Supplementary Note: Mutations in a 77-residue minibinder against a Bacteroidota porin family protein

The target is a porin family protein from Bacteroidota; the sequence used may be one domain of it. Porins are typically β-barrel proteins of the bacterial outer membrane. Nothing here is measured in a laboratory: the structures are computed, and each effect is called from a structure prediction model's score for the interface.

Target sequence: MKQISTLLLLFFFTILHAQDDQKTSGLFYKASLSATLTNNEDYTIGNDNDESFINLNGIFFNNTLGYQFDIRSSIGLNIEYDHYLDQSLNFLPVYLDFTYNIFDFDDQVFIRGGYGKLVDLGKAFENGNMYKAGIGYRAYDDDFKNSWLIGFDFSRKRFSFRQEEKLSSFAVFLEFMLF

The site combines strand and loop residues with a short helical stretch (Q19, D20). It is strongly acidic, with D70, D104, D106, D107, D141, D142 and D143, but it also offers nonpolar and aromatic surface at I71, F105, Y140 and F144.

Starting binder sequence: SKKREDLFIQFRRVYFRNLKLGKRLLKKDPSLKEFVDEANEIQNYLFERVDSMSLEQIKESIKILWRINKRIRELLQ

Predicted structure:
């Protein structure tokens, strides 16, 4: 009747000594690539300075070293290079972010937020600060070690030593996470 | 408690992944239907009862799910 059930029980018994626990906390590394969908340099109520709805103007490359506290929550230290083609602007954001998983299936939906500084590396880079907020989907490998992340970020940079320059960007990201 | 919630999340992650992997395994090798059906029966039995389990019972159930995960992944290779 249940020869397969007997085999499953024997199989489970024989592998008791080789069990691996799911990693739920620890250090991780991410590499990310983002492309902007829209940018807004100056926001005035009732005005739109950008005639194009979609403007593939910015490319961001990010590296994150972080720590996952539990299965839901993590913090990350980010070093990012942001290049905006139309404005010929370069930024080096160095920021902390916090990520929280809001829906858990075998994969996860998460939100994240971060804040930090735009490091002045000299003549081509701007000094300032930045905040970023995002939502995304984390697709794990079948053994839950590595993952791909895809989603959207909104970022707002305030920069320039004397100017009140502002740059808001809406971007799509693709990330690979080693956990 | 927070610890209990974390264990529920761990349980559900592996449970849902194993259901997907079982379907993928059947597509690759239909002769494994009885194995996949039996694995699903065990997993569904645990899933239906996880809300009433003690912390230790949830931990043991996660180990069972993880063993099923490893076996299915081996068969998919």
């Amino acid at each position: 009747m249940k020869q397969i059930s007997t085999l499953l029980l024997l199989f489970f018994f024989t592998i008791l000594h080789a069990q691996d626990d799911q990693k739920t906390s620890g250090l991780f590394y991410k590499a990310s690539l983002s492309a902007t969908l829209t940018n807004n340099e100056d926001y005035t109520i009732g005005n739109d300075n950008d005639e194009s709805f979609i403007n593939l103007n910015g490319i961001f490359f990010n590296n994150t070293l972080g720590y996952q506290f539990d299965i839901r929550s993590s913090i990350g230290l980010n070093i990012e290079y942001d290049h905006y083609l139309d404005q010929s602007l370069n930024f080096l954001p160095v920021y902390l972010d916090f990520t929280y998983n809001i829906f858990d299936f075998d994969d996860q939906v998460f939100i994240r937020g971060g804040y930090g500084k735009l490091v002045d590396l000299g003549k081509a880079f701007e000094n300032g600060n930045m905040y970023k907020a995002g939502i995304g989907y984390r697709a794990y490998d079948d053994d839950f070690k590595n993952s791909w992340l895809i989603g959207f970020d909104f970022s707002r940079k305030r920069f320039s030593f004397r100017q009140e320059e502002k740059l808001s960007s809406f971007a799509v990201f693709l990330e690979f996470m080693l956990f | 408690s927070k610890k209990r919630e974390d264990l529920f999340i761990q349980f559900r992650r592996v449970y849902f992944r194993n259901l997907k992997l079982g379907k993928r395994l059947l597509k690759k090798d239909p002769s494994l239907k009885e194995f996949v059906d039996e694995a699903n029966e065990i997993q569904n039995y645990l899933f239906e009862r996880v809300d009433s389990m003690s912390l230790e019972q949830i931990k043991e159930s996660i180990k069972i799910l993880w063993r099923i995960n490893k076996r299915i992944r081996e068969l998919l290779q």

The binder has three helices. In the starting model, helix 1 supplies most contacts: I9 and F16 pack against the target, while R17, K20 and R24 form salt bridges with target aspartates. Helix 3 adds W66, N69 and R73. This design is the first current lead.

1. Trial 1 tests R12I on helix 1. The R12I variant is predicted to bind the target far less tightly than the current lead, which stays unchanged. R12 sits near target D104 with only slight contact, and the model gives I12 no reliable placement. Isoleucine removes a positive charge beside an acidic site, which may contribute, although so slight a contact does not explain so large a loss.

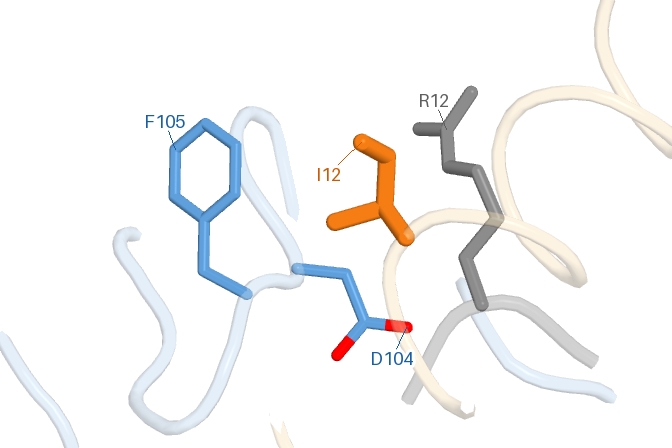
R12I near target D104 and F105, with the old side chain in gray, the new one in orange and the target's residues in blue. Dashes in these pictures mark polar contacts in a single prediction; a bond that most other predictions lack is treated as absent in the text.

2. Trial 2 combines I9L+Q10N+R13H+R71F. Introduced together into this binder, these mutations are predicted to impair binding severely, and the current lead is kept. I9 packs on target I71, R72 and D104; Q10 on Q22, T24 and I71; R13 hydrogen-bonds to Q22 and packs on I71, D106, Y140 and F144. R71 has no steady contact. The variant's interface is not confidently modelled. Q10N shortens a contacting side chain, a possible factor, but the four effects cannot be separated.

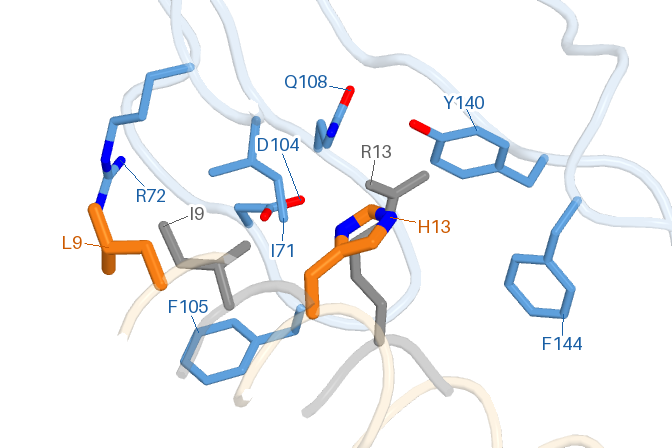
R13H and I9L beside target residues including I71, R72, D104, Y140 and F144.

3. Trial 3 combines R12F+R17E+E34W+I42L. Computed call: far worse, so the current lead does not change. R17 makes salt bridges with target D106, D107 and D142 and hydrogen bonds to the backbone of Y140 and D141. E34 and I42, on helix 2, have no steady target contact. No trustworthy interface is predicted for the variant. R17E probably hurts by placing a negative charge opposite aspartates, though the other mutations may share the blame.

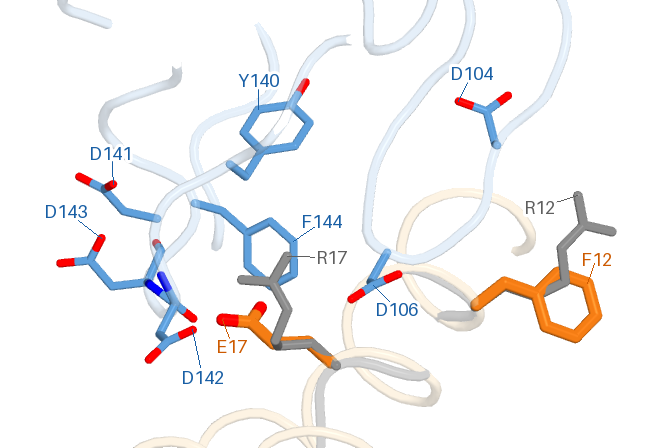
R17E and R12F, laid onto the earlier design's pose, near target D104, D106 and Y140 to F144.

4. Trial 4 combines D6H+R12H+V14L+K63L. If the binder takes on this set, its engagement with the target is expected to be badly impaired; the current lead remains. D6 lies close to target D70, a pairing of like charges. V14 lightly touches Q22 and F144, and K63 lightly touches Q19. The new side chains have no dependable modelled positions. Histidine is usually far less charged than arginine, so R12H may weaken attraction to the acidic site, but no single mutation can be blamed.

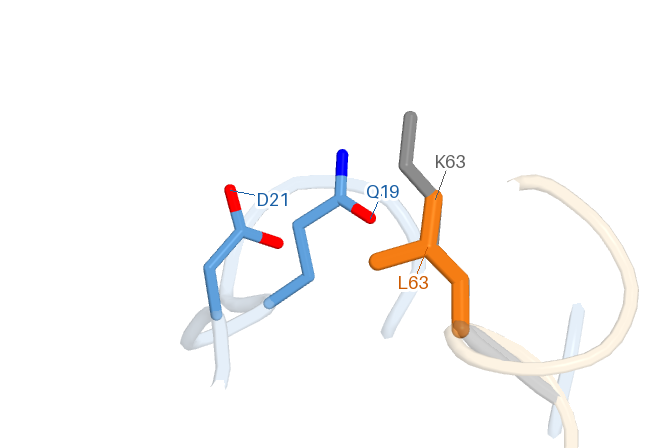
K63L, laid onto the earlier design's pose, near target Q19 and D21.

5. Trial 5 combines Q10Y+R13L+R17H+E38Q. This variant is predicted to bind far less tightly than the current lead, which is retained. Before the change, R17 holds its aspartate salt bridges, R13 hydrogen-bonds to target Q22, and E38 on helix 2 hydrogen-bonds to target S5. Afterwards the model settles on no clear interface. R17H probably sacrifices much of the charge facing the aspartates, but the combination does not isolate it.

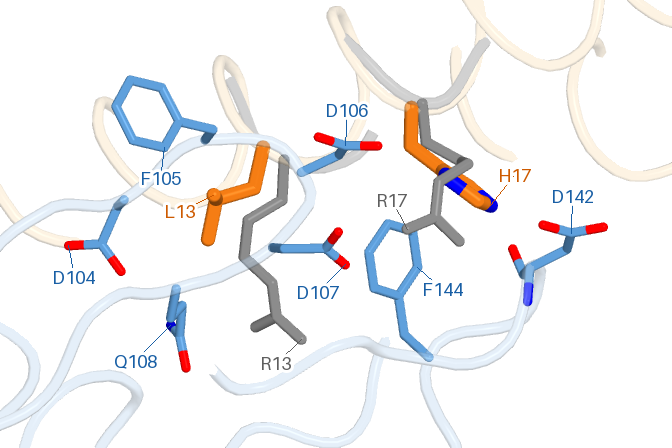
R17H and R13L, laid onto the earlier design's pose, near target residues including D106, D107, D142 and F144.

6. Trial 6 tests R13Q alone. Introduced into this binder, R13Q is predicted to improve binding greatly, and the variant becomes the current lead. Q13 keeps the hydrogen bond to target Q22, adds one to the backbone of D106, and still packs on D106 and F144, while contacts with I71 and Y140 disappear. Nearby, R12 gains a hydrogen bond to the backbone of D104, and Q10 no longer packs on Q22. A likely reason is that glutamine, smaller than arginine and uncharged, still has a polar end that can hydrogen-bond here.

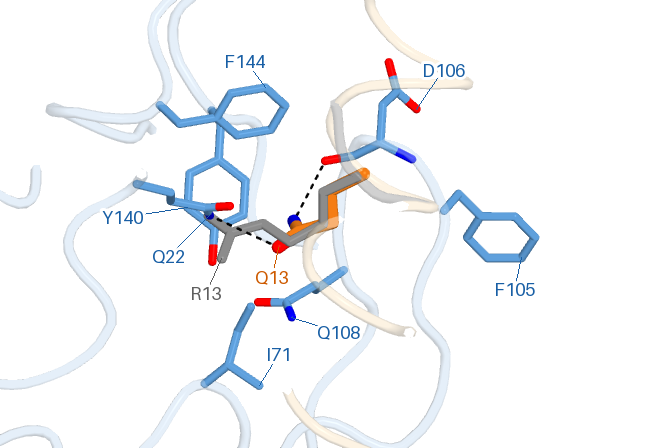
R13Q near target residues including Q22, D106, Y140 and F144.

7. Trial 7 tests R17F alone. Computed call: far worse; the current lead, carrying Q13, stays. R17 packs on target D106 and F144, pairs with D106, D107 and D142, and hydrogen-bonds to the backbone of Y140 and D141. F17 has no confident placement. Phenylalanine can offer aromatic packing but neither the charge nor the hydrogen bonds, which plausibly accounts for the loss.

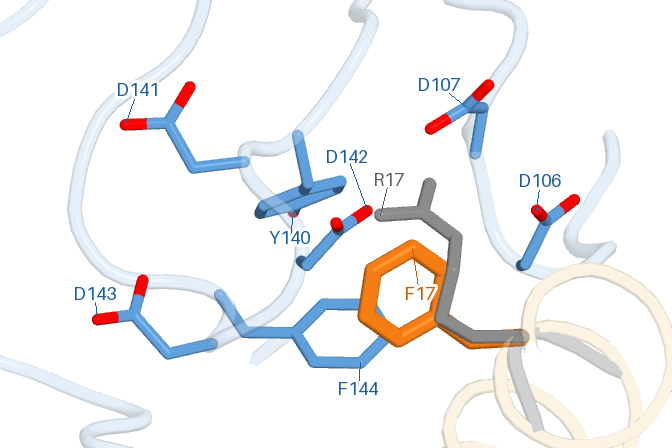
R17F, laid onto the earlier design's pose, near target D106, D107 and Y140 to F144.

8. Trial 8 combines D6Q+I64V+N69H+R73K. If the binder takes on this set, its engagement with the target is likely to be enhanced, a plain predicted gain that makes it the current lead. Q6 packs on target D70 and hydrogen-bonds to the backbone of I71, where D6 had placed a like charge near D70. H69 keeps N69's hydrogen bond to the backbone of D142. K73 forms a salt bridge with D143 in place of R73's packing on D142 and D143. V64, like I64, has no steady contact, and L21 loses its packing on D142. Relief of the D6–D70 repulsion may help, but the gain belongs to the set.

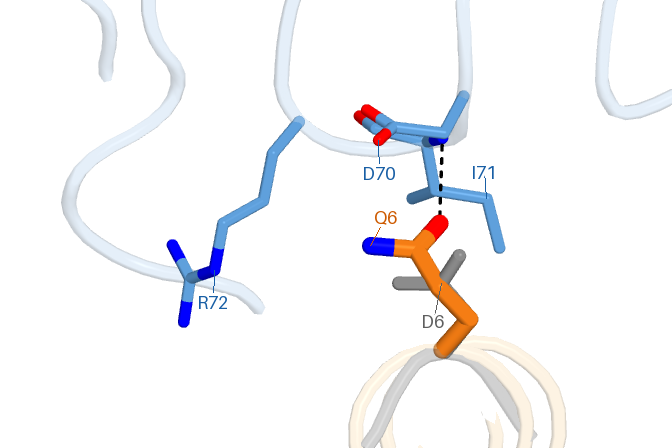
D6Q near target D70, I71 and R72.

9. Trial 9 combines R12N+R17K+K70E+K73M. This variant is predicted to bind far less tightly than the current lead, which is kept. The mutations affect R12's hydrogen bond to the backbone of target D104, R17's network and K73's salt bridge with D143; K70 only grazes Q19. The new interface cannot be read with confidence. Lysine keeps the charge at position 17 but has fewer hydrogen-bonding groups than arginine, a possible factor among several.

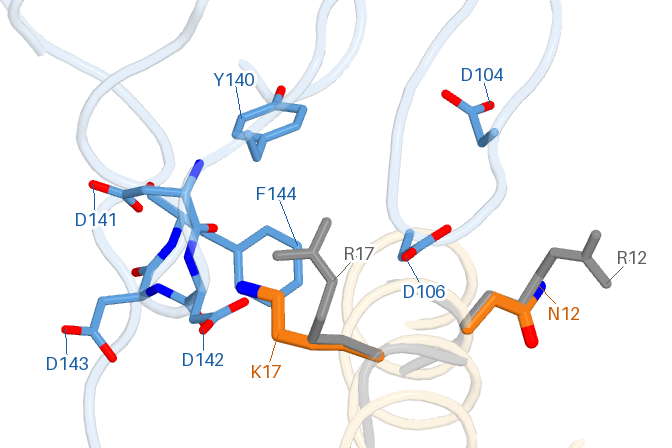
R17K and R12N, laid onto the earlier design's pose, near target D104, D106 and Y140 to F144.

10. Trial 10 tests V14W alone. Introduced into this binder, V14W is predicted to impair binding severely, so the current lead is unchanged. V14 makes only light contact with target Q22 and F144, and W14 has no reliable modelled position. Tryptophan is much larger than valine and may not fit in this close setting.

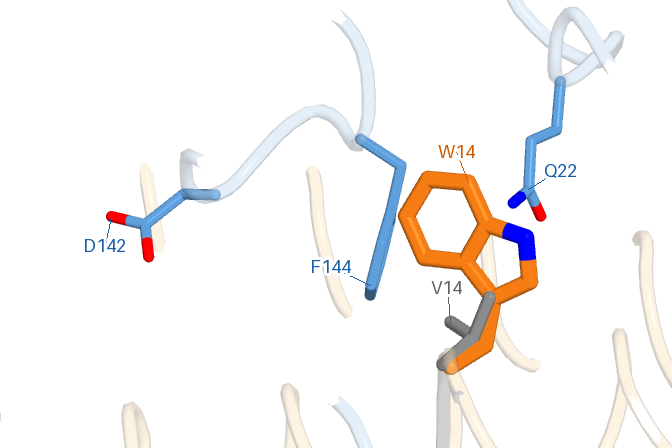
V14W, laid onto the earlier design's pose, near target Q22, D142 and F144.

11. Trial 11 combines I9Q+R12L+F16Y+R67K. Computed call: far worse, and the current lead stands. I9 packs on target I71, R72 and D104, F16 packs on F105 and D106, and R12 hydrogen-bonds to the backbone of D104. R67 has no steady contact. The variant yields no firm interface. I9Q puts a polar side chain where a nonpolar one meets I71, which may cost packing, but the mutations are not tested separately.

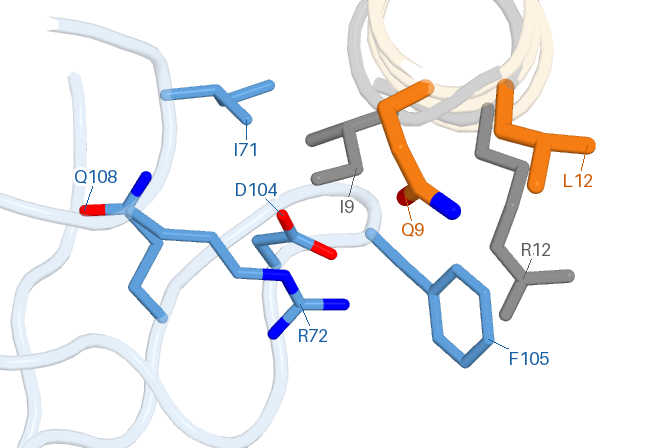
I9Q and R12L near target I71, R72, D104, F105 and Q108.

12. Trial 12 combines E5W+W66Y+R67H+K70H. If the binder takes on this set, its engagement with the target is expected to be severely impaired; the current lead remains. E5 forms a salt bridge with target R72, and W66 packs on Q22, D143 and F144. R67 lacks steady contact and K70 barely meets Q19. None of the replacements is confidently placed. E5W removes the charge that pairs with R72, a plausible but unisolated cause.

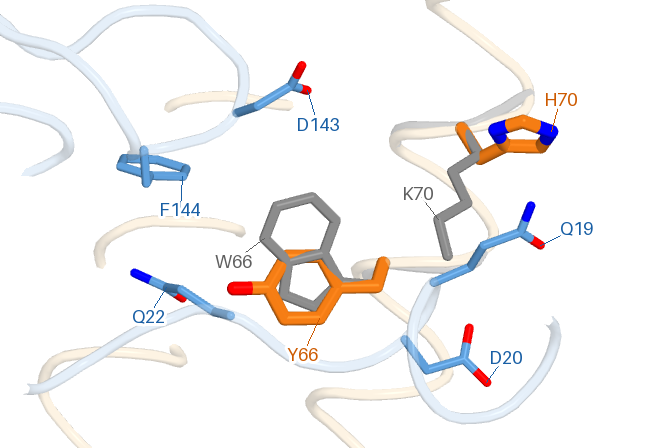
W66Y and K70H, laid onto the earlier design's pose, near target Q19, D20, Q22, D143 and F144.

13. Trial 13 combines Q13S+F16I+R24Y+H69N. This variant is predicted to bind far less tightly than the current lead, which is retained. Q13 hydrogen-bonds to target Q22 and the backbone of D106, F16 packs on F105 and D106, R24 pairs with D142, and H69 hydrogen-bonds to the backbone of D142. The variant's contacts are unresolved. Serine is shorter than glutamine and may not reach the same partners. N69 made the same hydrogen bond as H69 in the starting model, so its contacts suggest no reason for the loss.

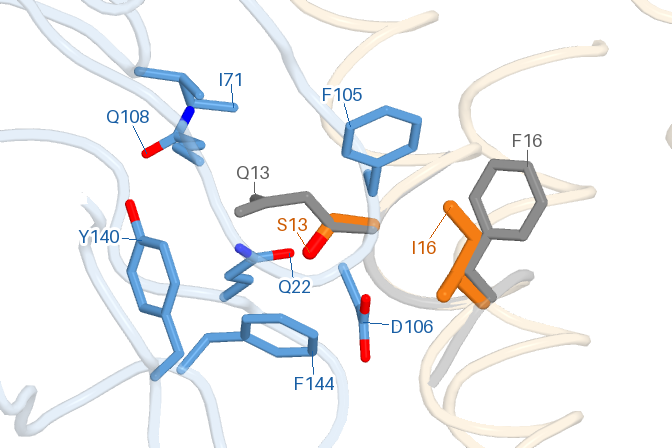
Q13S and F16I, laid onto the earlier design's pose, near target residues including Q22, F105, D106 and F144.

14. Trial 14 combines Q10Y+R12T+Q13L+K73Q. Introduced together, these mutations are predicted to impair binding severely, leaving the current lead in place. Q10 packs on target T24 and I71; R12 and Q13 hydrogen-bond to the target, and K73 pairs with D143. The model offers no secure arrangement for the replacements. Leucine's side chain cannot form Q13's hydrogen bonds, a likely contributor within an inseparable set.

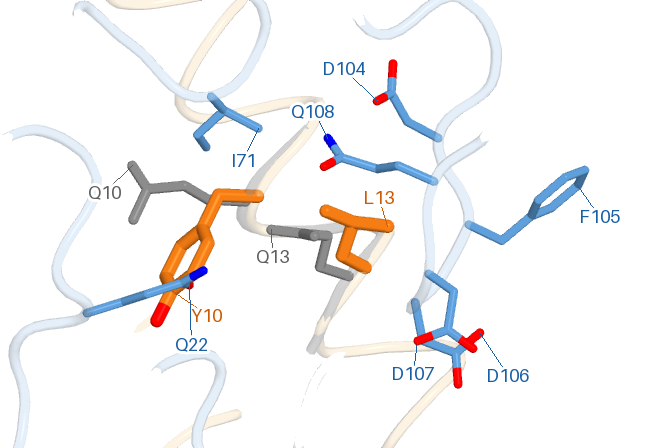
Q13L and Q10Y, laid onto the earlier design's pose, near target residues including Q22, I71, D104 and D106.

15. Trial 15 combines Q13M+F16Q+R17M+K70E. Computed call: far worse; the current lead is not replaced. The set changes Q13's hydrogen bonds, F16's packing on target F105 and D106, and R17's salt bridges with D106, D107 and D142. No confident interface emerges. R17M removes the positive charge facing those aspartates, probably a substantial cost, though its share is unknown.

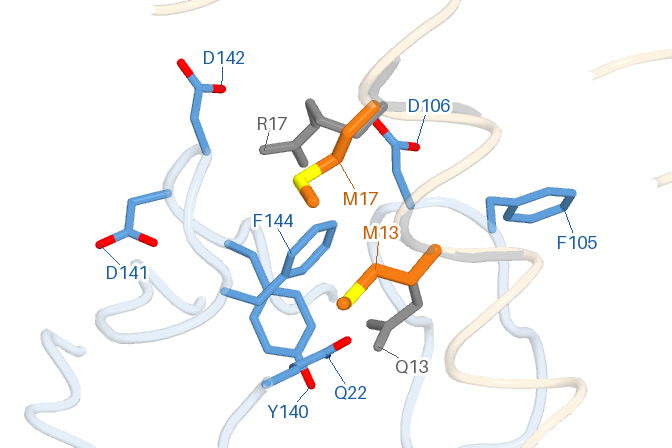
R17M and Q13M, laid onto the earlier design's pose, near target Q22, F105, D106, Y140, D141, D142 and F144.

The best design overall is the variant from trial 8, which carries D6Q, R13Q, I64V, N69H and R73K relative to the start. It is predicted to bind far better than the starting design.

Final binder sequence: SKKREQLFIQFRQVYFRNLKLGKRLLKKDPSLKEFVDEANEIQNYLFERVDSMSLEQIKESIKVLWRIHKRIKELLQ

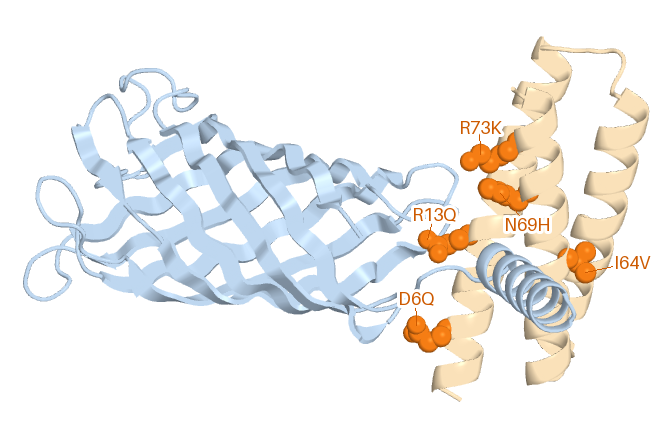
The whole final complex, with the target in pale blue, the binder in pale orange and the side chains that differ from the start as orange spheres.

What this target wants, according to the predictions, is a helix 1 that matches both its acidic and its nonpolar surface. R17 is the clearest anchor: F fails there alone, and E, H, K and M fail in combinations, so arginine is favored. R12 also appears best kept, since R12I fails alone. At position 13, the predictions favor glutamine over arginine; H, L, S and M appear only in losing sets. Nonpolar I9 and aromatic F16 supply packing, while K20 and R24 add positive charge, but the evidence for keeping I9, F16 and R24 comes only from combinations, and K20 is never varied. Position 14 should stay small, as V14W fails alone. On helix 3, W66 packs, H69 hydrogen-bonds and K73 pairs with D143; their individual worth is untested. The predictions advise against negative charge facing the aspartates, with Q6 a promising but unisolated replacement for D6. Whether any of these designs really binds remains unknown.